The target is a HAD family hydrolase from Cohaesibacter, possibly one domain of the full protein: MIKALIFDVDGILAETEEAHRRAFNDTFEFFHLDWYWSKETYHKLLRITGGKERMRAYQKAHPNGLRTLQDPEIRAIYKAKMRRYRDLLSEGLLSLRAGVKELIAHALHRGLRLAIATTAKRPHVEALCRSCWGQEADEIFEVVAACEDMGHKGAESNLYDLALDRLGLTAQECLAFEGSQSGIASAKAAGLAVYATPSLYCQQDDLSAADWVSDHIKPDHILAITTGKAGP

The starting binder is a 119-residue nanobody, numbered sequentially rather than by an antibody scheme: QVQLVESGGGLVQAGGSLRLSCGASGTILNFNLMGWYRQASGKQRELVASIFESGIAFYADSVKGRFTISRDNAKNTVYLQMNSLKPEDTAVYYCKAVAITTRGAENYWGQGTQVTVSS

The predicted pose of the binder on its target:
Amino acid sequence: MIKALIFDVDGILAETEEAHRRAFNDTFEFFHLDWYWSKETYHKLLRITGGKERMRAYQKAHPNGLRTLQDPEIRAIYKAKMRRYRDLLSEGLLSLRAGVKELIAHALHRGLRLAIATTAKRPHVEALCRSCWGQEADEIFEVVAACEDMGHKGAESNLYDLALDRLGLTAQECLAFEGSQSGIASAKAAGLAVYATPSLYCQQDDLSAADWVSDHIKPDHILAITTGKAGP
Amino acid sequence: QVQLVESGGGLVQAGGSLRLSCGASGTILNFNLMGWYRQASGKQRELVASIFESGIAFYADSVKGRFTISRDNAKNTVYLQMNSLKPEDTAVYYCKAVAITTRGAENYWGQGTQVTVSS
């Protein structure tokens, strides 16, 4: 029945937000800022879309800081942070979450097809694939539906619909992997069954819309689901 | 030991056709991706076409509509049908296979087969 697995990236394949937090903190230190983003601070900032916007919000909330950054400085610091993030990935500091590497290898051995559907930008997906497999994303995944594939027309905002279209499969033939309430909602809107593994920052999310919830990917359980042998 | 063996190269006149094949031996590995690269003298190696186990294929723009990639999964064999050949298609053609295992990705290359297109 299931012919393809569709993965979100951030927090699902790897805890990429921890690499981002470290890259921010390393960059703040390099620029001699008196900023440090703890996990708790970063968790709150993650409600804000965009890394530059998070810096602006943090500065506004901390008006007694020693420096007031202007917009060109924020852009320069963010650019340096993204370089540091890529360096951290190339240094091997980010690994796949438990069960991911095994599932992907066994799924391919079983003839399952693989796709990515993610709001992450394509260069970040490529950096993860190079770091974890030494491969381009399109040498592992048949379809990569990423941030750049989202249409500004509004009707094309669901990357799972795009992934299904490019795979040429129905939602009933695919299983999605998500880790947040919003990600589960997106996959369910496309009609997909969802295996949820909440990331570090999504432990308190309402995951009740998912078909399965687990603390990490369990390859044997997922492979049983794909053959129709696993019950709820 | 995995071995990829190309065949079907040779000399052909412009407008002609060739069919390359590449078989994998010495393994029970499943290859999620097989493909063809080429390297002309003095140039970097470039992707020509690749094909997933599912049959989904990708082509370089320079060969779209002229070349067709296919594979026989049971034989671990990939084929490249090359039609309407041009002198600029002259190159050494290399077979590539990718296996994804629990240890990561494993890349295998053939030794190459010469394709020469005369005008």

The site includes a target helix carrying Glu102, Leu108 and His109, and an acidic loop running through Asp138, Glu139, Ile140, Phe141 and Glu142. Arg113, Trp133, Gln135 and Arg166 lie nearby. All structures and binding effects here are computed, not measured, and may be mistaken.

Each mutant is compared with the baseline, the best design so far. Changes always refer to the binder.

## Position 30

Changing asparagine 30 to isoleucine is computed to be strongly unfavorable. In CDR1, Asn30 hydrogen-bonds to the target's His109, including its backbone. Isoleucine's side chain cannot make such bonds, which may be why the mutant has no reliable binding pose.

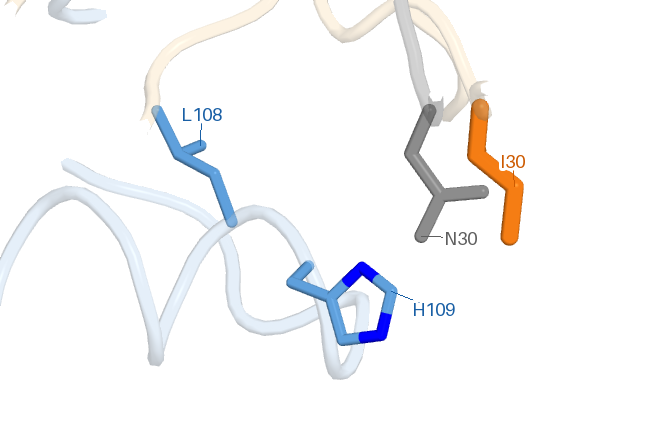
Asparagine 30 to isoleucine near target Leu108 and His109, with the old side chain gray, the new one orange and target residues blue. Here and below, any dashes link polar atoms that lie close in one sampled model; a bond that most other predictions lack is treated as absent in the text.

## Positions 54 and 102

Serine 54 to threonine, together with threonine 102 to serine, comes out as highly unfavorable. Ser54 in CDR2 rests against the target's Arg113 and hydrogen-bonds to Glu142, while Thr102 in CDR3 lies against target Glu102. Both hydroxyls survive, yet the model cannot place the binder with confidence. Either the added methyl or the missing one could be responsible.

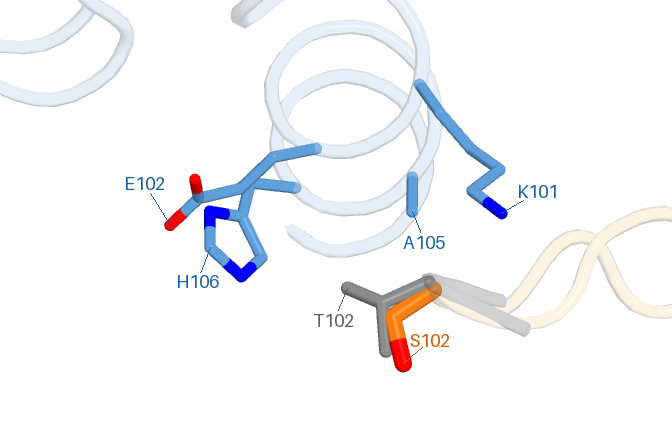
Threonine 102 to serine, laid onto the baseline pose, near target Glu102 and His106.

## Positions 54 and 103

The prediction is unfavorable for serine 54 to alanine with arginine 103 to tryptophan. Lacking a hydroxyl, Ala54 gives up the bond to target Glu142 and keeps no steady contact. Position 103 in CDR3 only grazes target Lys101, before and after. The lost bond is the likelier cause, though the changes are not separated.

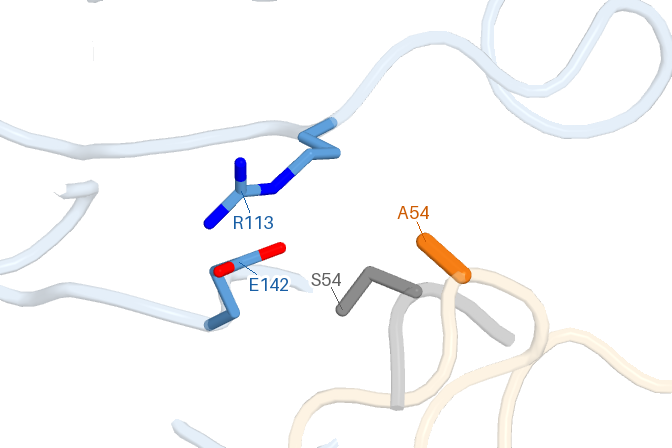
Serine 54 to alanine beside target Arg113 and Glu142.

## Positions 54 and 98

Serine 54 to asparagine plus valine 98 to threonine is computed to be very unfavorable. Asparagine can hydrogen-bond, but may be too bulky for serine's place by target Arg113 and Glu142. Val98 in CDR3 only brushes target Gln135, and threonine makes that position more polar. No dependable pose emerges to show which matters.

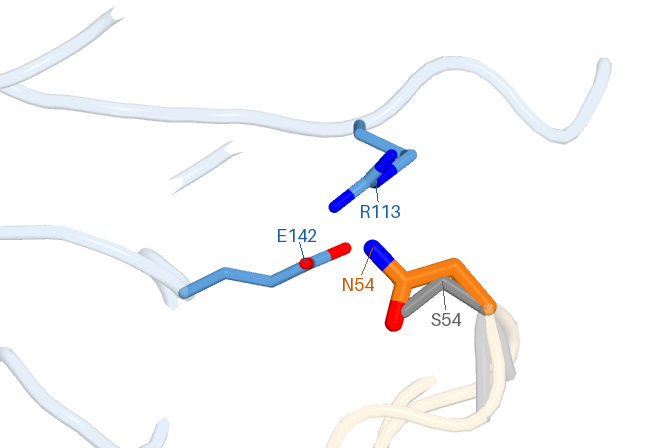
Serine 54 to asparagine, laid onto the baseline pose, beside target Arg113 and Glu142.

## Position 32

Replacing asparagine 32 with glutamate is strongly unfavorable in the model. Asn32 in CDR1 sits against the target's Leu108 and hydrogen-bonds to the backbone of Glu139. The mutant finds no convincing pose, plausibly because it brings negative charge to an acidic loop and cannot donate a hydrogen bond.

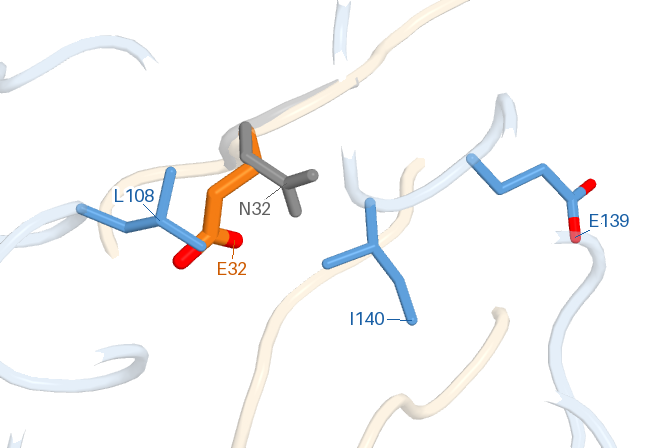
Asparagine 32 to glutamate, laid onto the baseline pose, among target Leu108, Glu139 and Ile140.

## Positions 33 and 98

Leucine 33 to glutamate and valine 98 to aspartate are together computed to be highly unfavorable. Leu33 in CDR1 lies against target Glu139, and Val98 is at the edge of Gln135. Repulsion between the new acids and the target's loop could explain why the binder no longer docks reliably.

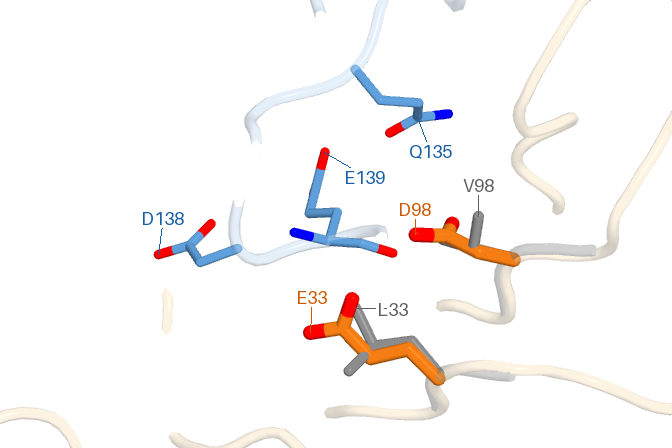
Leucine 33 to glutamate and valine 98 to aspartate, laid onto the baseline pose, near target Gln135, Asp138 and Glu139.

## Position 104

For glycine 104 to glutamine, the computed effect is very unfavorable. This CDR3 glycine makes only glancing contact with target Lys101 and Trp133, which does little to explain the mutant's uncertain pose. The loop may need glycine's flexibility or small size.

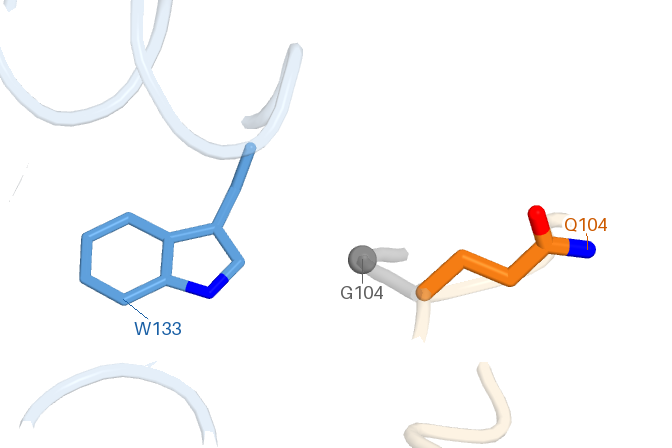
Glycine 104 to glutamine, laid onto the baseline pose, near target Trp133.

## Position 56

Isoleucine 56 to arginine is computed to be favorable. Ile56 in CDR2 simply leans on the target's Glu142. Arginine keeps that contact and adds hydrogen bonds to the backbones of target Glu142 and Arg166. Its long reach may help in this setting, though the gain does not prove those bonds are needed. This mutant becomes the baseline.

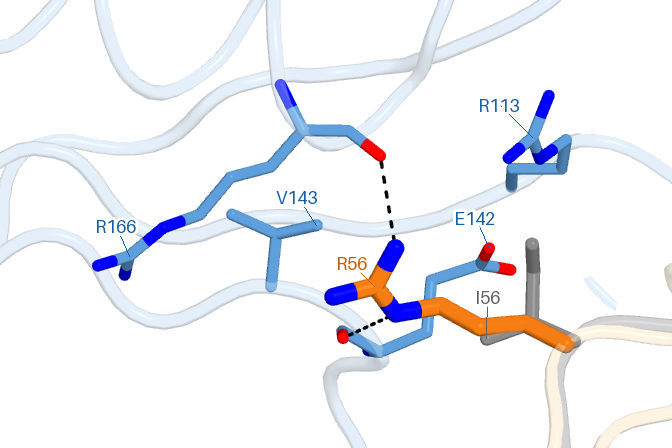
Isoleucine 56 to arginine among target Arg113, Glu142, Val143 and Arg166.

## Position 54

Changing serine 54 to lysine is predicted to be strongly unfavorable. Lys54 lies against target Gly111 and Arg113 but loses the hydrogen bond to Glu142, and the binder's Arg56 loses its bond to Arg166. Every replacement for Ser54 so far has been part of a poorer design, and this one acts alone, suggesting a spot suited to a small hydroxyl.

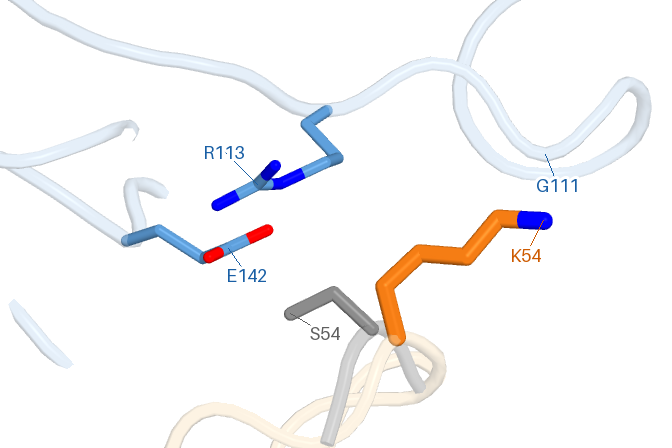
Serine 54 to lysine near target Gly111, Arg113 and Glu142.

## Positions 32 and 58

Asparagine 32 to histidine with phenylalanine 58 to lysine gives a favorable prediction. His32 keeps the contact with target Leu108, adds one with Ile140, and moves its backbone hydrogen bond from Glu139 to Ile140. In CDR2, Phe58 hardly reaches target Glu142, whereas Lys58 forms a salt bridge with Asp138.

Elsewhere, the binder's Ile100 gains contact with target Ile140, and Arg56 comes close to the like-charged target Arg113. Better packing and charge pairing could both contribute, so neither change gets sole credit. Both join Arg56 in the new baseline.

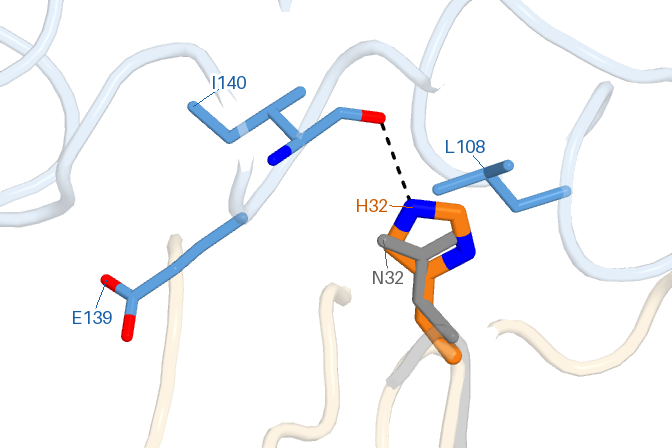
Asparagine 32 to histidine among target Leu108, Glu139 and Ile140.

## Positions 56 and 100

Arginine 56 to glycine, paired with isoleucine 100 to proline, is computed to be highly unfavorable. Gly56 loses both backbone hydrogen bonds and scarcely meets target Glu142. Pro100 in CDR3 still touches target Leu108 but lets go of Ile140. Packing thins at both places, and proline may also constrain the loop.

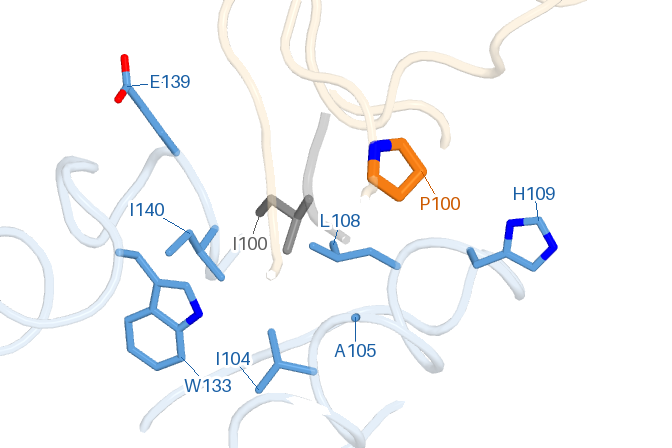
Isoleucine 100 to proline near target Leu108, Trp133 and Ile140.

## Positions 52 and 56

The model rates phenylalanine 52 to glycine with arginine 56 to leucine as very unfavorable. Phe52 in CDR2 spreads across target Glu139, Phe141 and Glu142, and glycine leaves nothing to cover them. Leucine also lacks arginine's hydrogen-bonding tip. No trustworthy pose remains, and the missing ring is a plausible but unisolated cause.

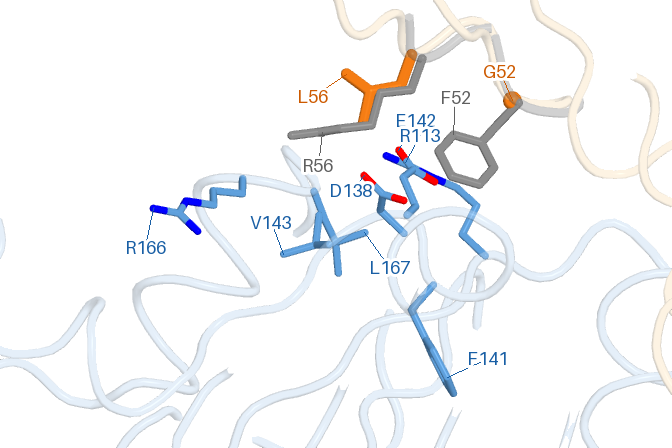
Arginine 56 to leucine and phenylalanine 52 to glycine, near target Phe141, Glu142 and Arg166.

## Positions 53 and 56

Glutamate 53 to asparagine with arginine 56 to valine is computed to be about neutral. Position 53 in CDR2 goes from skimming target Leu108 to no steady contact. Val56 still rests on target Glu142, without arginine's hydrogen bonds or its closeness to Arg113.

The binder's Lys58 also loses its salt bridge with Asp138, and Phe52 its contact with Glu139. The contacts do not fully explain why these losses cost so little. The baseline stays.

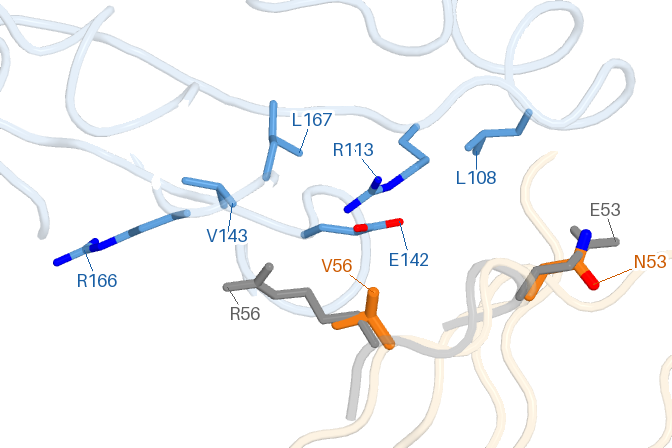
Arginine 56 to valine and glutamate 53 to asparagine, near target Leu108, Arg113 and Glu142.

## Positions 33 and 102

Leucine 33 to lysine alongside threonine 102 to asparagine is unfavorable by prediction. Lys33 keeps its contact with target Glu139, adds a salt bridge to it, and hydrogen-bonds to the backbone of Asp138. But Asn102 only grazes target Lys101, Glu102 and Ala105, where threonine sat against Glu102, and the binder's Phe52 slips off Glu139. The lost packing may outweigh the new polar contacts.

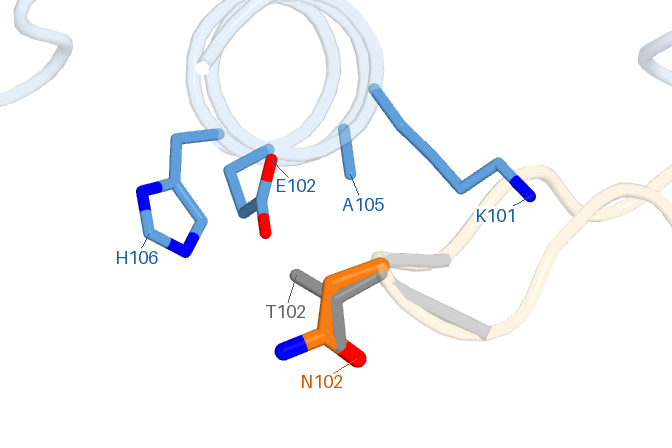
Threonine 102 to asparagine near target Lys101, Glu102, Ala105 and His106.

## Position 56 on its own

Arginine 56 to valine leaves the computed binding essentially unchanged. Valine keeps only the packing against target Glu142, so arginine's backbone bonds appear dispensable in this baseline. Relief of repulsion from target Arg113 may offset their loss. Arg56 is retained.

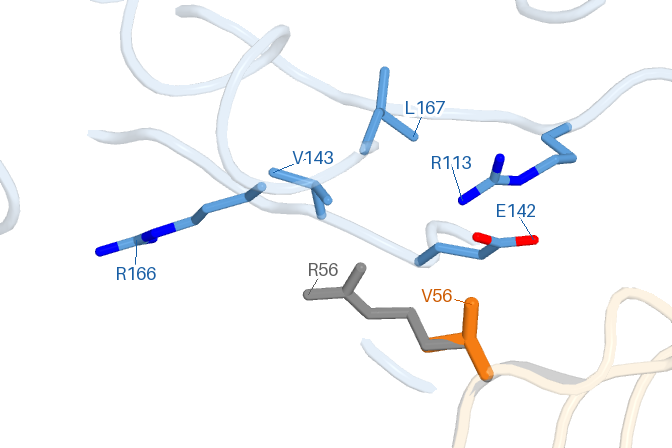
Arginine 56 to valine among target Arg113, Glu142 and Arg166.

## The resulting design

The best design carries asparagine 32 to histidine, isoleucine 56 to arginine and phenylalanine 58 to lysine. Its interface is modelled with confidence, and it is predicted to bind far better than the starting nanobody.

Its sequence is: QVQLVESGGGLVQAGGSLRLSCGASGTILNFHLMGWYRQASGKQRELVASIFESGRAKYADSVKGRFTISRDNAKNTVYLQMNSLKPEDTAVYYCKAVAITTRGAENYWGQGTQVTVSS

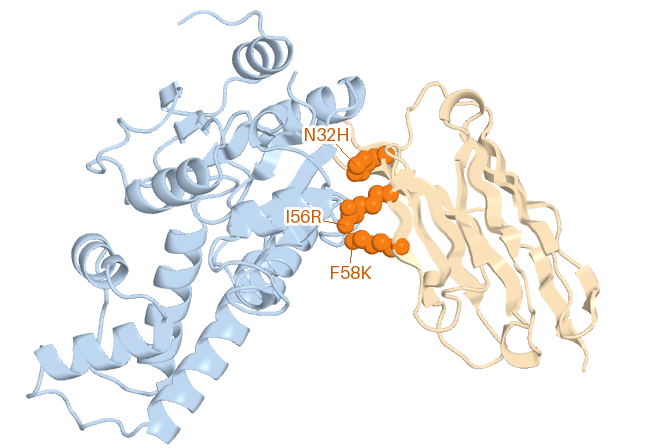
The final complex, with the target pale blue, the binder pale orange and the changed side chains as orange spheres.

## What this target wants

The predictions favor close packing around the target's acidic loop, supported by well-placed polar groups. The binder's His32 and Ile100 cover target Leu108 and Ile140, while Phe52 and Leu33 lie along the loop. Ser54 offers a small hydroxyl to Glu142. Position 56 appears to need a side chain resting on Glu142, with arginine and valine performing alike in the final setting.

Binder Lys58 and Lys96 pair with target Asp138 and Glu139, although a further lysine at 33 brings no net gain in the mutant that carries it. In CDR3, Thr102 meets target Glu102, Ala105 meets Trp133 and Gln135, and Asn107 hydrogen-bonds to Gln135.

The predictions argue against adding acids near the target's loop, replacing Ser54 or Gly104, and stripping away the packing at 52 or 100. They also disfavor isoleucine in place of Asn30, although that asparagine's bonds to His109 are not among the final design's contacts.